# Substitutions in a minibinder against a DUF4258 domain-containing protein

The target is a bacterial DUF4258 domain-containing protein.

Target sequence: MRRWIVQDRHGNEIYLTEERWQHIQRRHDELEGRLDDLLDTLRHGLRTQEALEPQKYRYRRAYKDLQYGFNHIVVVVIFRYDETGAPNNFAITAWGAYIHSKE

Starting binder sequence: NDELDIIMKQVRDYIKEFEKKYPNDPKQRKRVKEVVKKFEKVKKEALKSKKGNKEKYKEYIPQLKEIRSKFNEFLSELDAREELEKAEKKRKEQ

Predicted structure:
């Protein structure tokens, strides 16, 4: 099964499976054909930790020309370890967001 | 189709989908209800403005975009929860 692997700004390796990418596109048609932008969000986006679920991180990055007037992509990554103790970080979902920026 | 009509249809479609799939989660139900209330208020005001001054209704488009974005977030949270539950179930079956 195909997957994509990227490294974020902090040196963490993150993967996205093809099954997961197809699911994201079906749920969020604003991201159809935007795989490169999704991966770029993981590579360069602002990472923030979820307050109540410390394994979850959001990656956020601004984009022009998203459908429906969205101006950001948000990607959620789960940071886990496999049974050998090696990192196992994967993108679980993504969506187009509108953030009304004053800065 | 104008942009206001497109956004309103998208938000209605999200609400319908959420109502069909909505998990038994009182905290999330409350969050969704609050955003639905905000949508109905902004929708009412935007439609009133459209009847009067058509240029003025464009001032509501950013608010409707934020509401749509919030529904995208709600659906993505459900999707992430479902996928984590599947992964945990698969681990137990090993």
């Amino acid at each position: 099964m195909r997957r994509w692997i990227v490294q974020d700004r902090h040196g963490n390796e993150i993967y996205l499976t093809e099954e997961r990418w197809q699911h994201i596109q079906r749920r969020h048609d604003e991201l159809e054909g935007r795989l490169d932008d999704l991966l770029d969000t993981l590579r360069h986006g602002l990472r923030t930790q979820e307050a109540l679920e410390p394994q979850k991180y959001r990656y956020r990055r601004a984009y022009k020309d998203l459908q429906y007037g969205f101006n950001h992509i948000v990607v959620v990554v789960i940071f886990r370890y496999d049974e050998t103790g090696a990192p196992n970080n994967f993108a679980i979902t993504a969506w187009g967001a509108y953030i009304h920026s004053k800065e | 189709n104008d942009e206001l009509d497109i956004i309103m249809k998208q938000v209605r479609d999200y609400i319908k989908e959420f109502e069909k799939k909505y998990p038994n989660d009182p905290k999330q139900r409350k969050r969704v209800k609050e955003v639905v209330k905000k949508f109905e208020k902004v929708k009412k005001e935007a439609l009133k403005s459209k009847k009067g001054n058509k240029e003025k209704y464009k001032e509501y488009i950013p608010q409707l975009k934020e509401i749509r974005s919030k529904f995208n977030e709600f659906l993505s949270e459900l999707d992430a929860r479902e996928e984590l539950e599947k992964a945990e179930k698969k681990r137990k079956e090993q």

All structures and binding changes here are computational predictions, not laboratory observations.

## K65G+E66Y+R68K

These substitutions lie in the binder's third helix. K65 rests against target G69 and Y98, and E66 against target Y98 and H100. R68 contacts target Y68 and F70 and hydrogen-bonds to the Y68 backbone.

This mutant is predicted to bind far less tightly than the starting design, which remains the current lead. No reliable bound arrangement emerges. Glycine removes a side chain and tends to destabilize helices, but any of the three changes could be responsible.

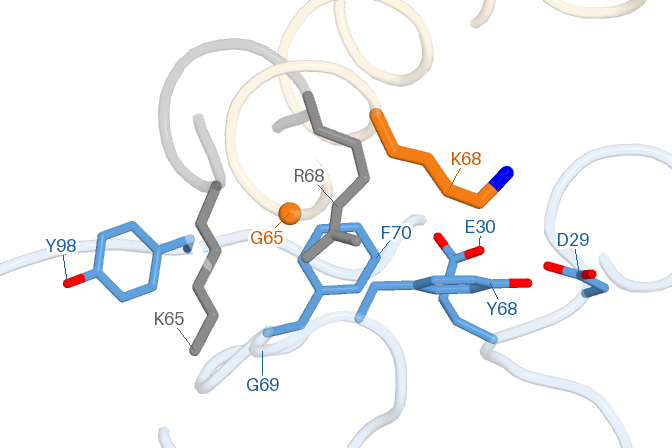
R68K and K65G near target Y68, G69, F70 and Y98, with old side chains gray, new ones orange and target residues blue. In every panel, a dashed line is a polar contact in that particular model; only those that persist from model to model count as bonds in the text.

## E66L+N72Q+D79H

Along helix 3, E66 touches target Y98 and H100. N72 sits against target H28 and W95 and hydrogen-bonds to E30 and the G96 backbone. D79 hydrogen-bonds to target H23 and forms a salt bridge with R27.

After these substitutions, the binder is expected to bind far more loosely, and they are dropped. Its placement on the target is uncertain. The longer glutamine may overshoot N72's partners, though the three effects cannot be separated.

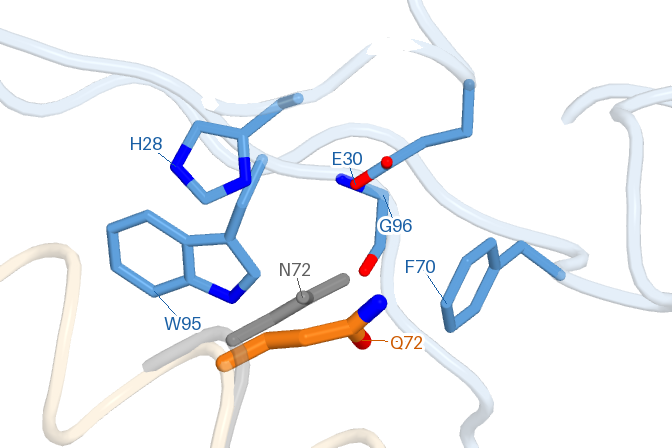
N72Q, overlaid on the earlier design's pose, with target H28, E30, W95 and G96.

## V11I+A87R

V11, in helix 1, has no lasting target contact. A87, late in helix 3, only grazes target R80.

The prediction is a large rise in binding, and this mutant becomes the current lead. I11 stays off the target. R87 lies against target F90 but also near the like-charged R20, and binder D79 settles against target R27. Arginine's reach or a better-filled binder core could help, but the contacts do not fully explain the gain.

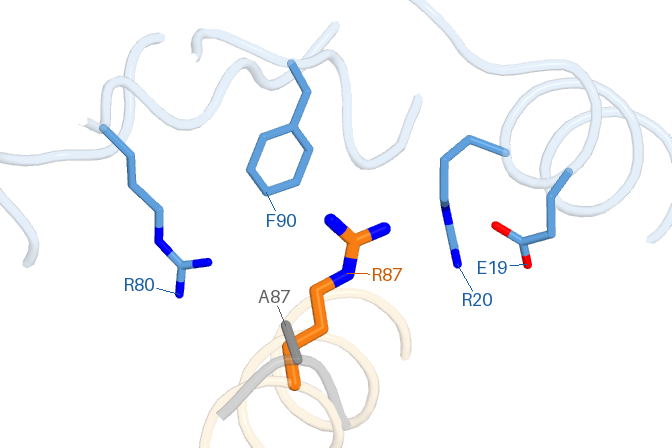
A87R with target E19, R20, R80 and F90.

## R68M+K89I

Both positions are in helix 3. Binder R68 touches target Y68 and hydrogen-bonds to its backbone, while K89 has no persistent partner on the target.

The mutant is predicted to bind more tightly than the current lead, and replaces it. M68 gives up the hydrogen bond but contacts both target Y68 and F70, and binder Q10 gains a hydrogen bond to Y68. Flexible, nonpolar methionine plausibly suits these aromatic rings, although I89 could contribute from outside the interface.

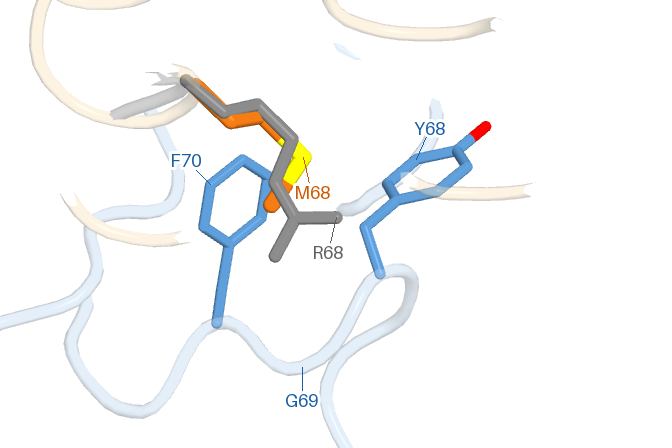
R68M with target Y68, G69 and F70.

## N72K+E83D

Binder N72 hydrogen-bonds to target H28, E30 and the G96 backbone, and touches W95. E83 contacts target R20 and I92, forming a salt bridge with R20 close to the like-charged E19.

After this pair, modelled binding is far weaker, so neither is kept. D83 retains the same partners. K72 makes a salt bridge with target E30 and touches H28, F70 and W95, but loses asparagine's hydrogen bonds. The new charge pair probably cannot replace that network.

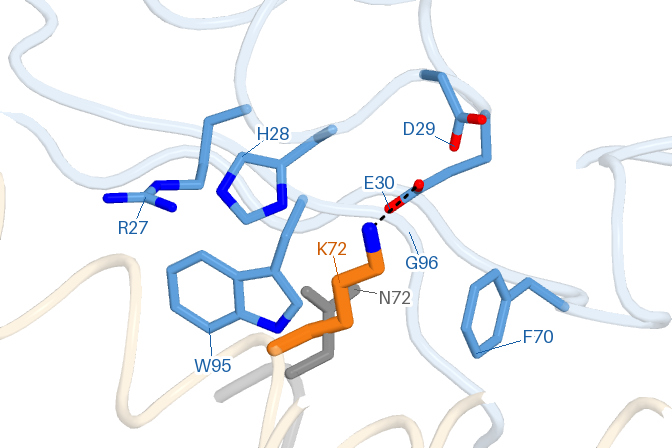
N72K with target H28, E30, F70, W95 and G96.

## K65E+L84Y

These positions sit toward opposite ends of helix 3. K65 leans on target Y98, and L84 on target I78 and I92.

The computed call is that binding is sharply down, and the current lead stands. The complex cannot be modelled reliably. Reversing the charge at 65 may be costly, or tyrosine may be too bulky for leucine's nonpolar site.

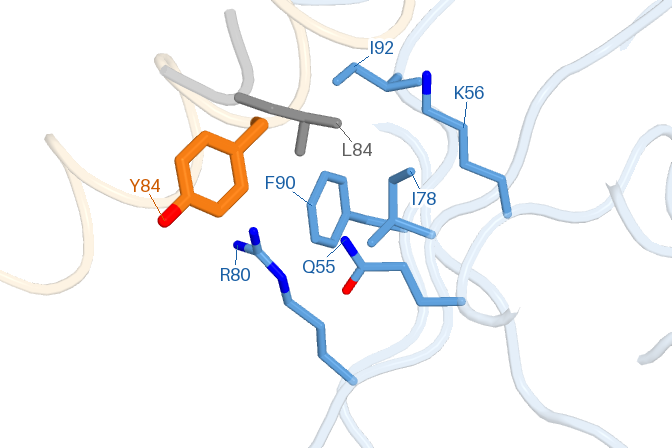
L84Y, overlaid on the earlier design's pose, with target I78, R80, F90 and I92.

## Q10N+D79Q

Q10, in helix 1, touches and hydrogen-bonds to target Y68. Binder D79 contacts target H23 and pairs with R27.

This mutant is predicted to bind about as tightly as the current lead, which is retained. N10 still touches Y68 without the hydrogen bond, and Q79 only brushes H23 and R27. Binder E77 gains a salt bridge with target K56 and contact with W95, perhaps offsetting those losses.

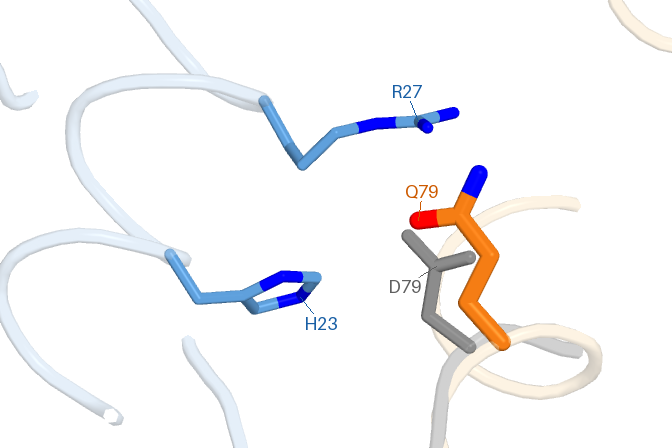
D79Q with target H23 and R27.

## K21L+P62D+E73Q

K21, in helix 1, sits near the like-charged target R27. In helix 3, P62 skims target Y98, while E73 contacts target W95 and forms a salt bridge with R58.

With all three, the binder is expected to bind tighter and becomes the current lead. L21 hardly meets R27, D62 hydrogen-bonds to Y98 and touches H100, and Q73 keeps only W95. Binder L84 also reaches target F90. Less repulsion and the new hydrogen bond may outweigh the lost salt bridge, but no substitution is isolated.

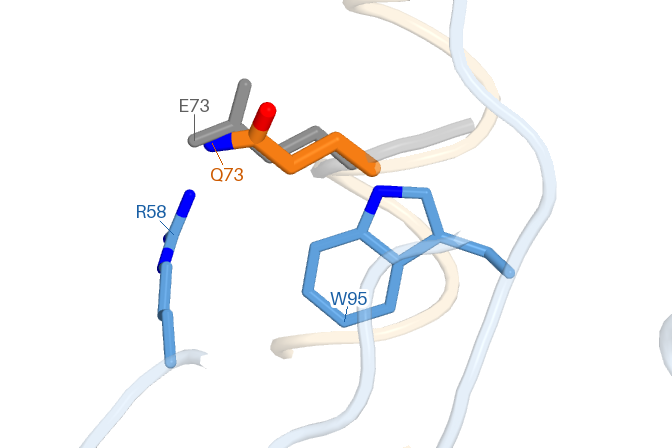
E73Q with target R58 and W95.

## E40K+S76G

E40, in helix 2, makes no regular target contact. S76, in helix 3, hydrogen-bonds to target H28 and touches W95.

Predicted binding is about flat, and the pair is set aside. K40 remains off the interface, and G76 has only faint contact with target H28, T93 and W95. Binder D79 gains a salt bridge with target R20 and a hydrogen bond to T93, possibly compensating for the missing hydroxyl.

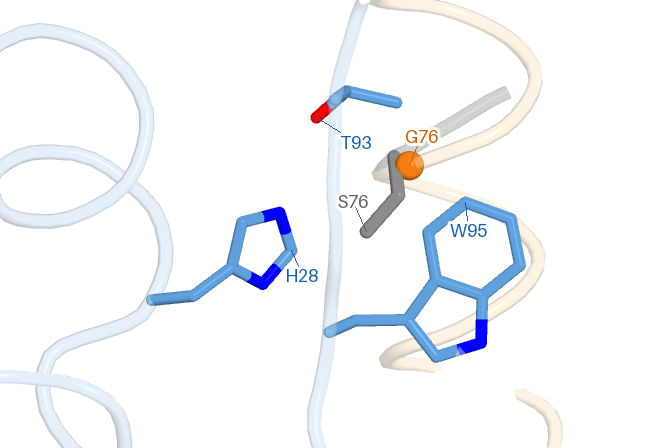
S76G with target H28, T93 and W95.

## E45K+S76G

Binder S76, the partner of target H28 and W95, now changes alongside E45, a helix 2 residue without a stable target contact.

The mutant roughly matches the current lead in predicted binding, and is not carried forward. K45 finds no partner. G76 again loses the H28 hydrogen bond while binder D79 gains one to target T93, suggesting that serine is dispensable here.

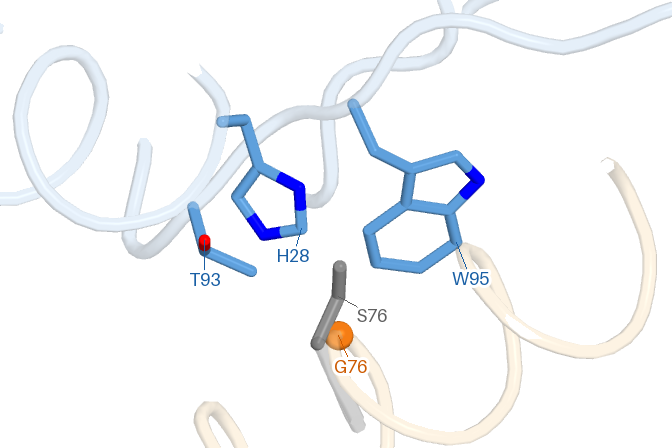
S76G beside target H28, T93 and W95.

## Q10L+S76G

In the current lead, Q10 rests against target Y68 without a hydrogen bond. S76 contacts target H28 and W95.

After these changes, the binder is predicted to bind more loosely, so both are discarded. L10 still meets Y68 and G76 behaves as before, but helix 1 loses I6's contact with target Y68 and E17's salt bridge with target R27. Since S76G was tolerated twice, leucine is the likelier cause, perhaps by shifting that helix.

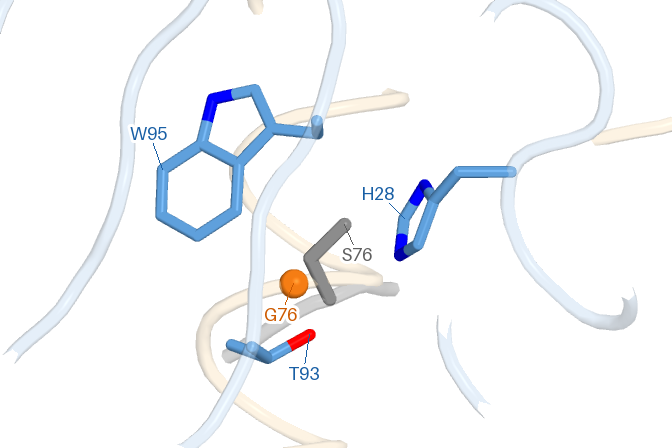
S76G among target H28, T93 and W95.

## Y14F+N72D

Y14, in helix 1, lightly touches target F70. Binder N72 contacts that ring and hydrogen-bonds to target H28, E30 and the G96 backbone.

The prediction is a steep fall in binding, leaving the current lead in place. F14 has no lasting target contact. D72 keeps the H28 bond and touches W95, but loses the other two bonds and puts negative charge beside E30. Aspartate lacks asparagine's hydrogen-bond donor, which probably matters, although Y14F may contribute.

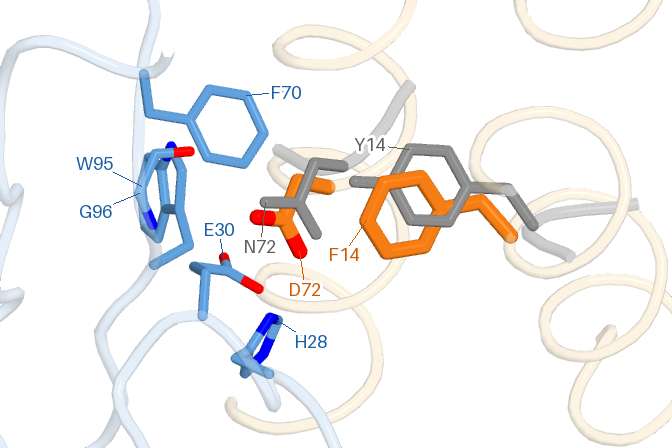
N72D and Y14F with target H28, E30, F70, W95 and G96.

## M68F+S69W

In helix 3, M68 lies against target Y68 and F70. S69 touches target A97 and Y98 and hydrogen-bonds to the Y98 backbone.

This mutant is expected to bind far less tightly than the current lead, and is dropped. F68 keeps both aromatic partners. W69 touches target G69, F70 and Y98, and its backbone partner switches to target Y68. Binder D62, K65 and E66 all lose interactions with Y98, suggesting that the added bulk pushes this loop away.

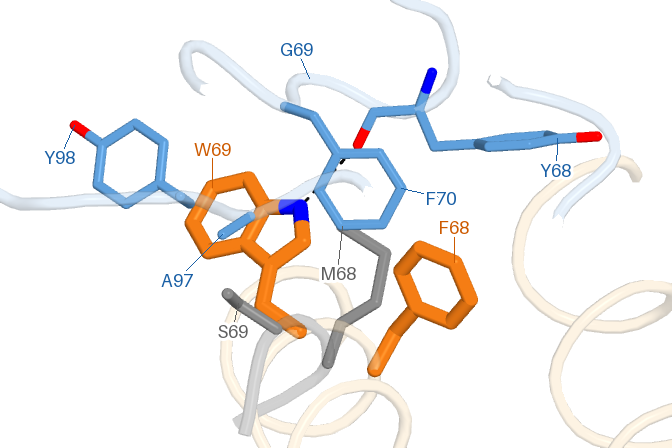
S69W and M68F with target Y68, G69, F70, A97 and Y98.

## E66I+K70E

Both are helix 3 positions. E66 rests against target Y98, while K70 has no consistent target contact.

With these substitutions, the binder is predicted to bind much as before, and the current lead stays. I66 keeps the Y98 contact and E70 remains unengaged. Position 66 apparently needs no charge, so the earlier losses involving E66Y and E66L may stem from their accompanying substitutions.

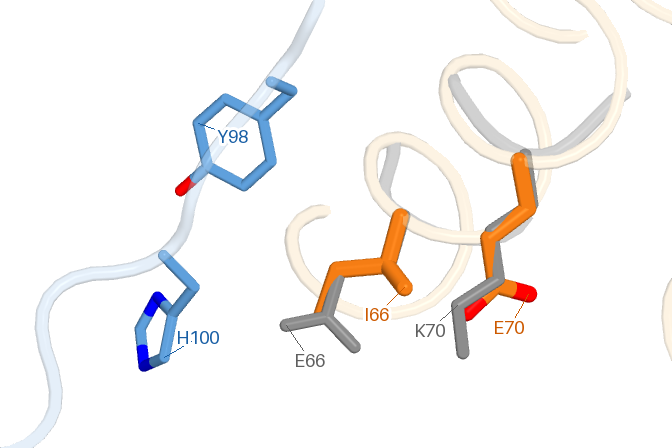
E66I and K70E with target Y98 and H100.

## L21Y+K65E

L21, in helix 1, is just within reach of target R27. Binder K65 lies against target G69 and Y98.

The computed call is that binding is far down, and neither substitution is kept. No dependable complex emerges. All three mutants replacing K65 share this result, which suggests that lysine matters there, although it never changes alone.

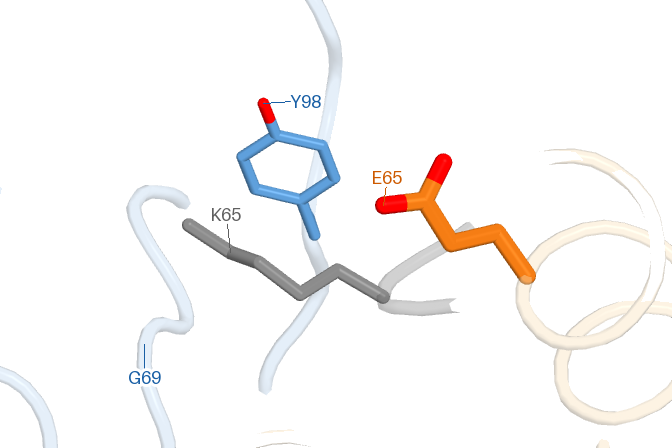
K65E, overlaid on the earlier design's pose, with target G69 and Y98.

## E17L+D79N

E17 in helix 1 and D79 in helix 3 each form a salt bridge with target R27. D79 also hydrogen-bonds to target H23.

The mutant is predicted to bind far less tightly than the current lead, and is discarded. Its position on the target is unresolved. Because D79Q was tolerated with E17 present, removing both acids may be the problem, though E17L alone could be responsible.

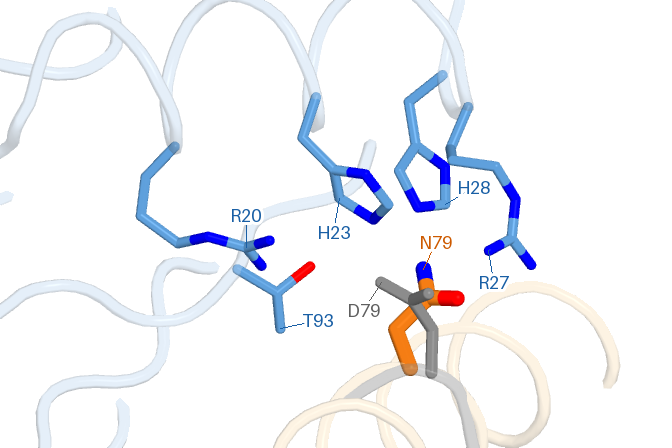
D79N, overlaid on the earlier design's pose, with target R20, H23, R27, H28 and T93.

## The final design

The best design carries V11I+K21L+P62D+R68M+E73Q+A87R+K89I. It is predicted to bind far better than the start, with a confidently modelled interface.

Final binder sequence: NDELDIIMKQIRDYIKEFEKLYPNDPKQRKRVKEVVKKFEKVKKEALKSKKGNKEKYKEYIDQLKEIMSKFNQFLSELDAREELEKREIKRKEQ

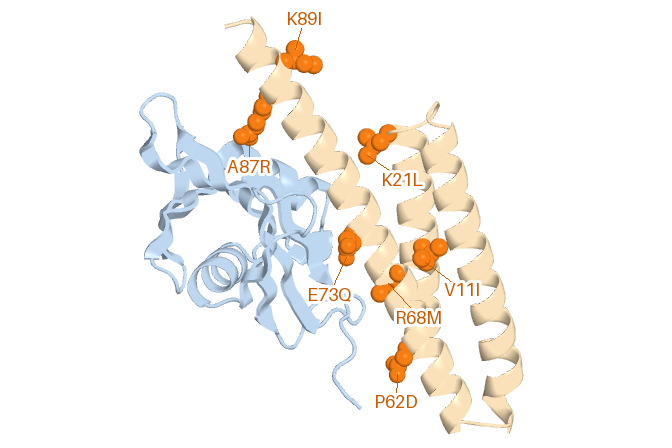
The final complex, with the target pale blue, the binder pale orange and side chains that differ from the start as orange spheres.

## What this target wants from a binder

The predictions favor an interface carried by helix 3, with support from helix 1. At binder position 72 they favor asparagine, whose short, neutral amide links target H28, E30 and G96. Around target Y98 they favor lysine at 65 and a small serine at 69, probably helped by aspartate at 62. Methionine at 68 suits target Y68 and F70, with an amide at 10 alongside.

Farther along, the favored designs offer acids to target arginines: E17 and D79 to R27, E77 to R58, and E83 to R20. Binder A80 and L84 cover the nonpolar patch around target I92. The largest predicted gain comes from I11 and R87 together, while positions 66 and 76 tolerate some change.

The predictions argue against replacing binder N72 or K65, adding bulk at 68 and 69 together, placing leucine at 10, or removing both acids beside target R27. These preferences are inferences, since every mutant changes more than one residue.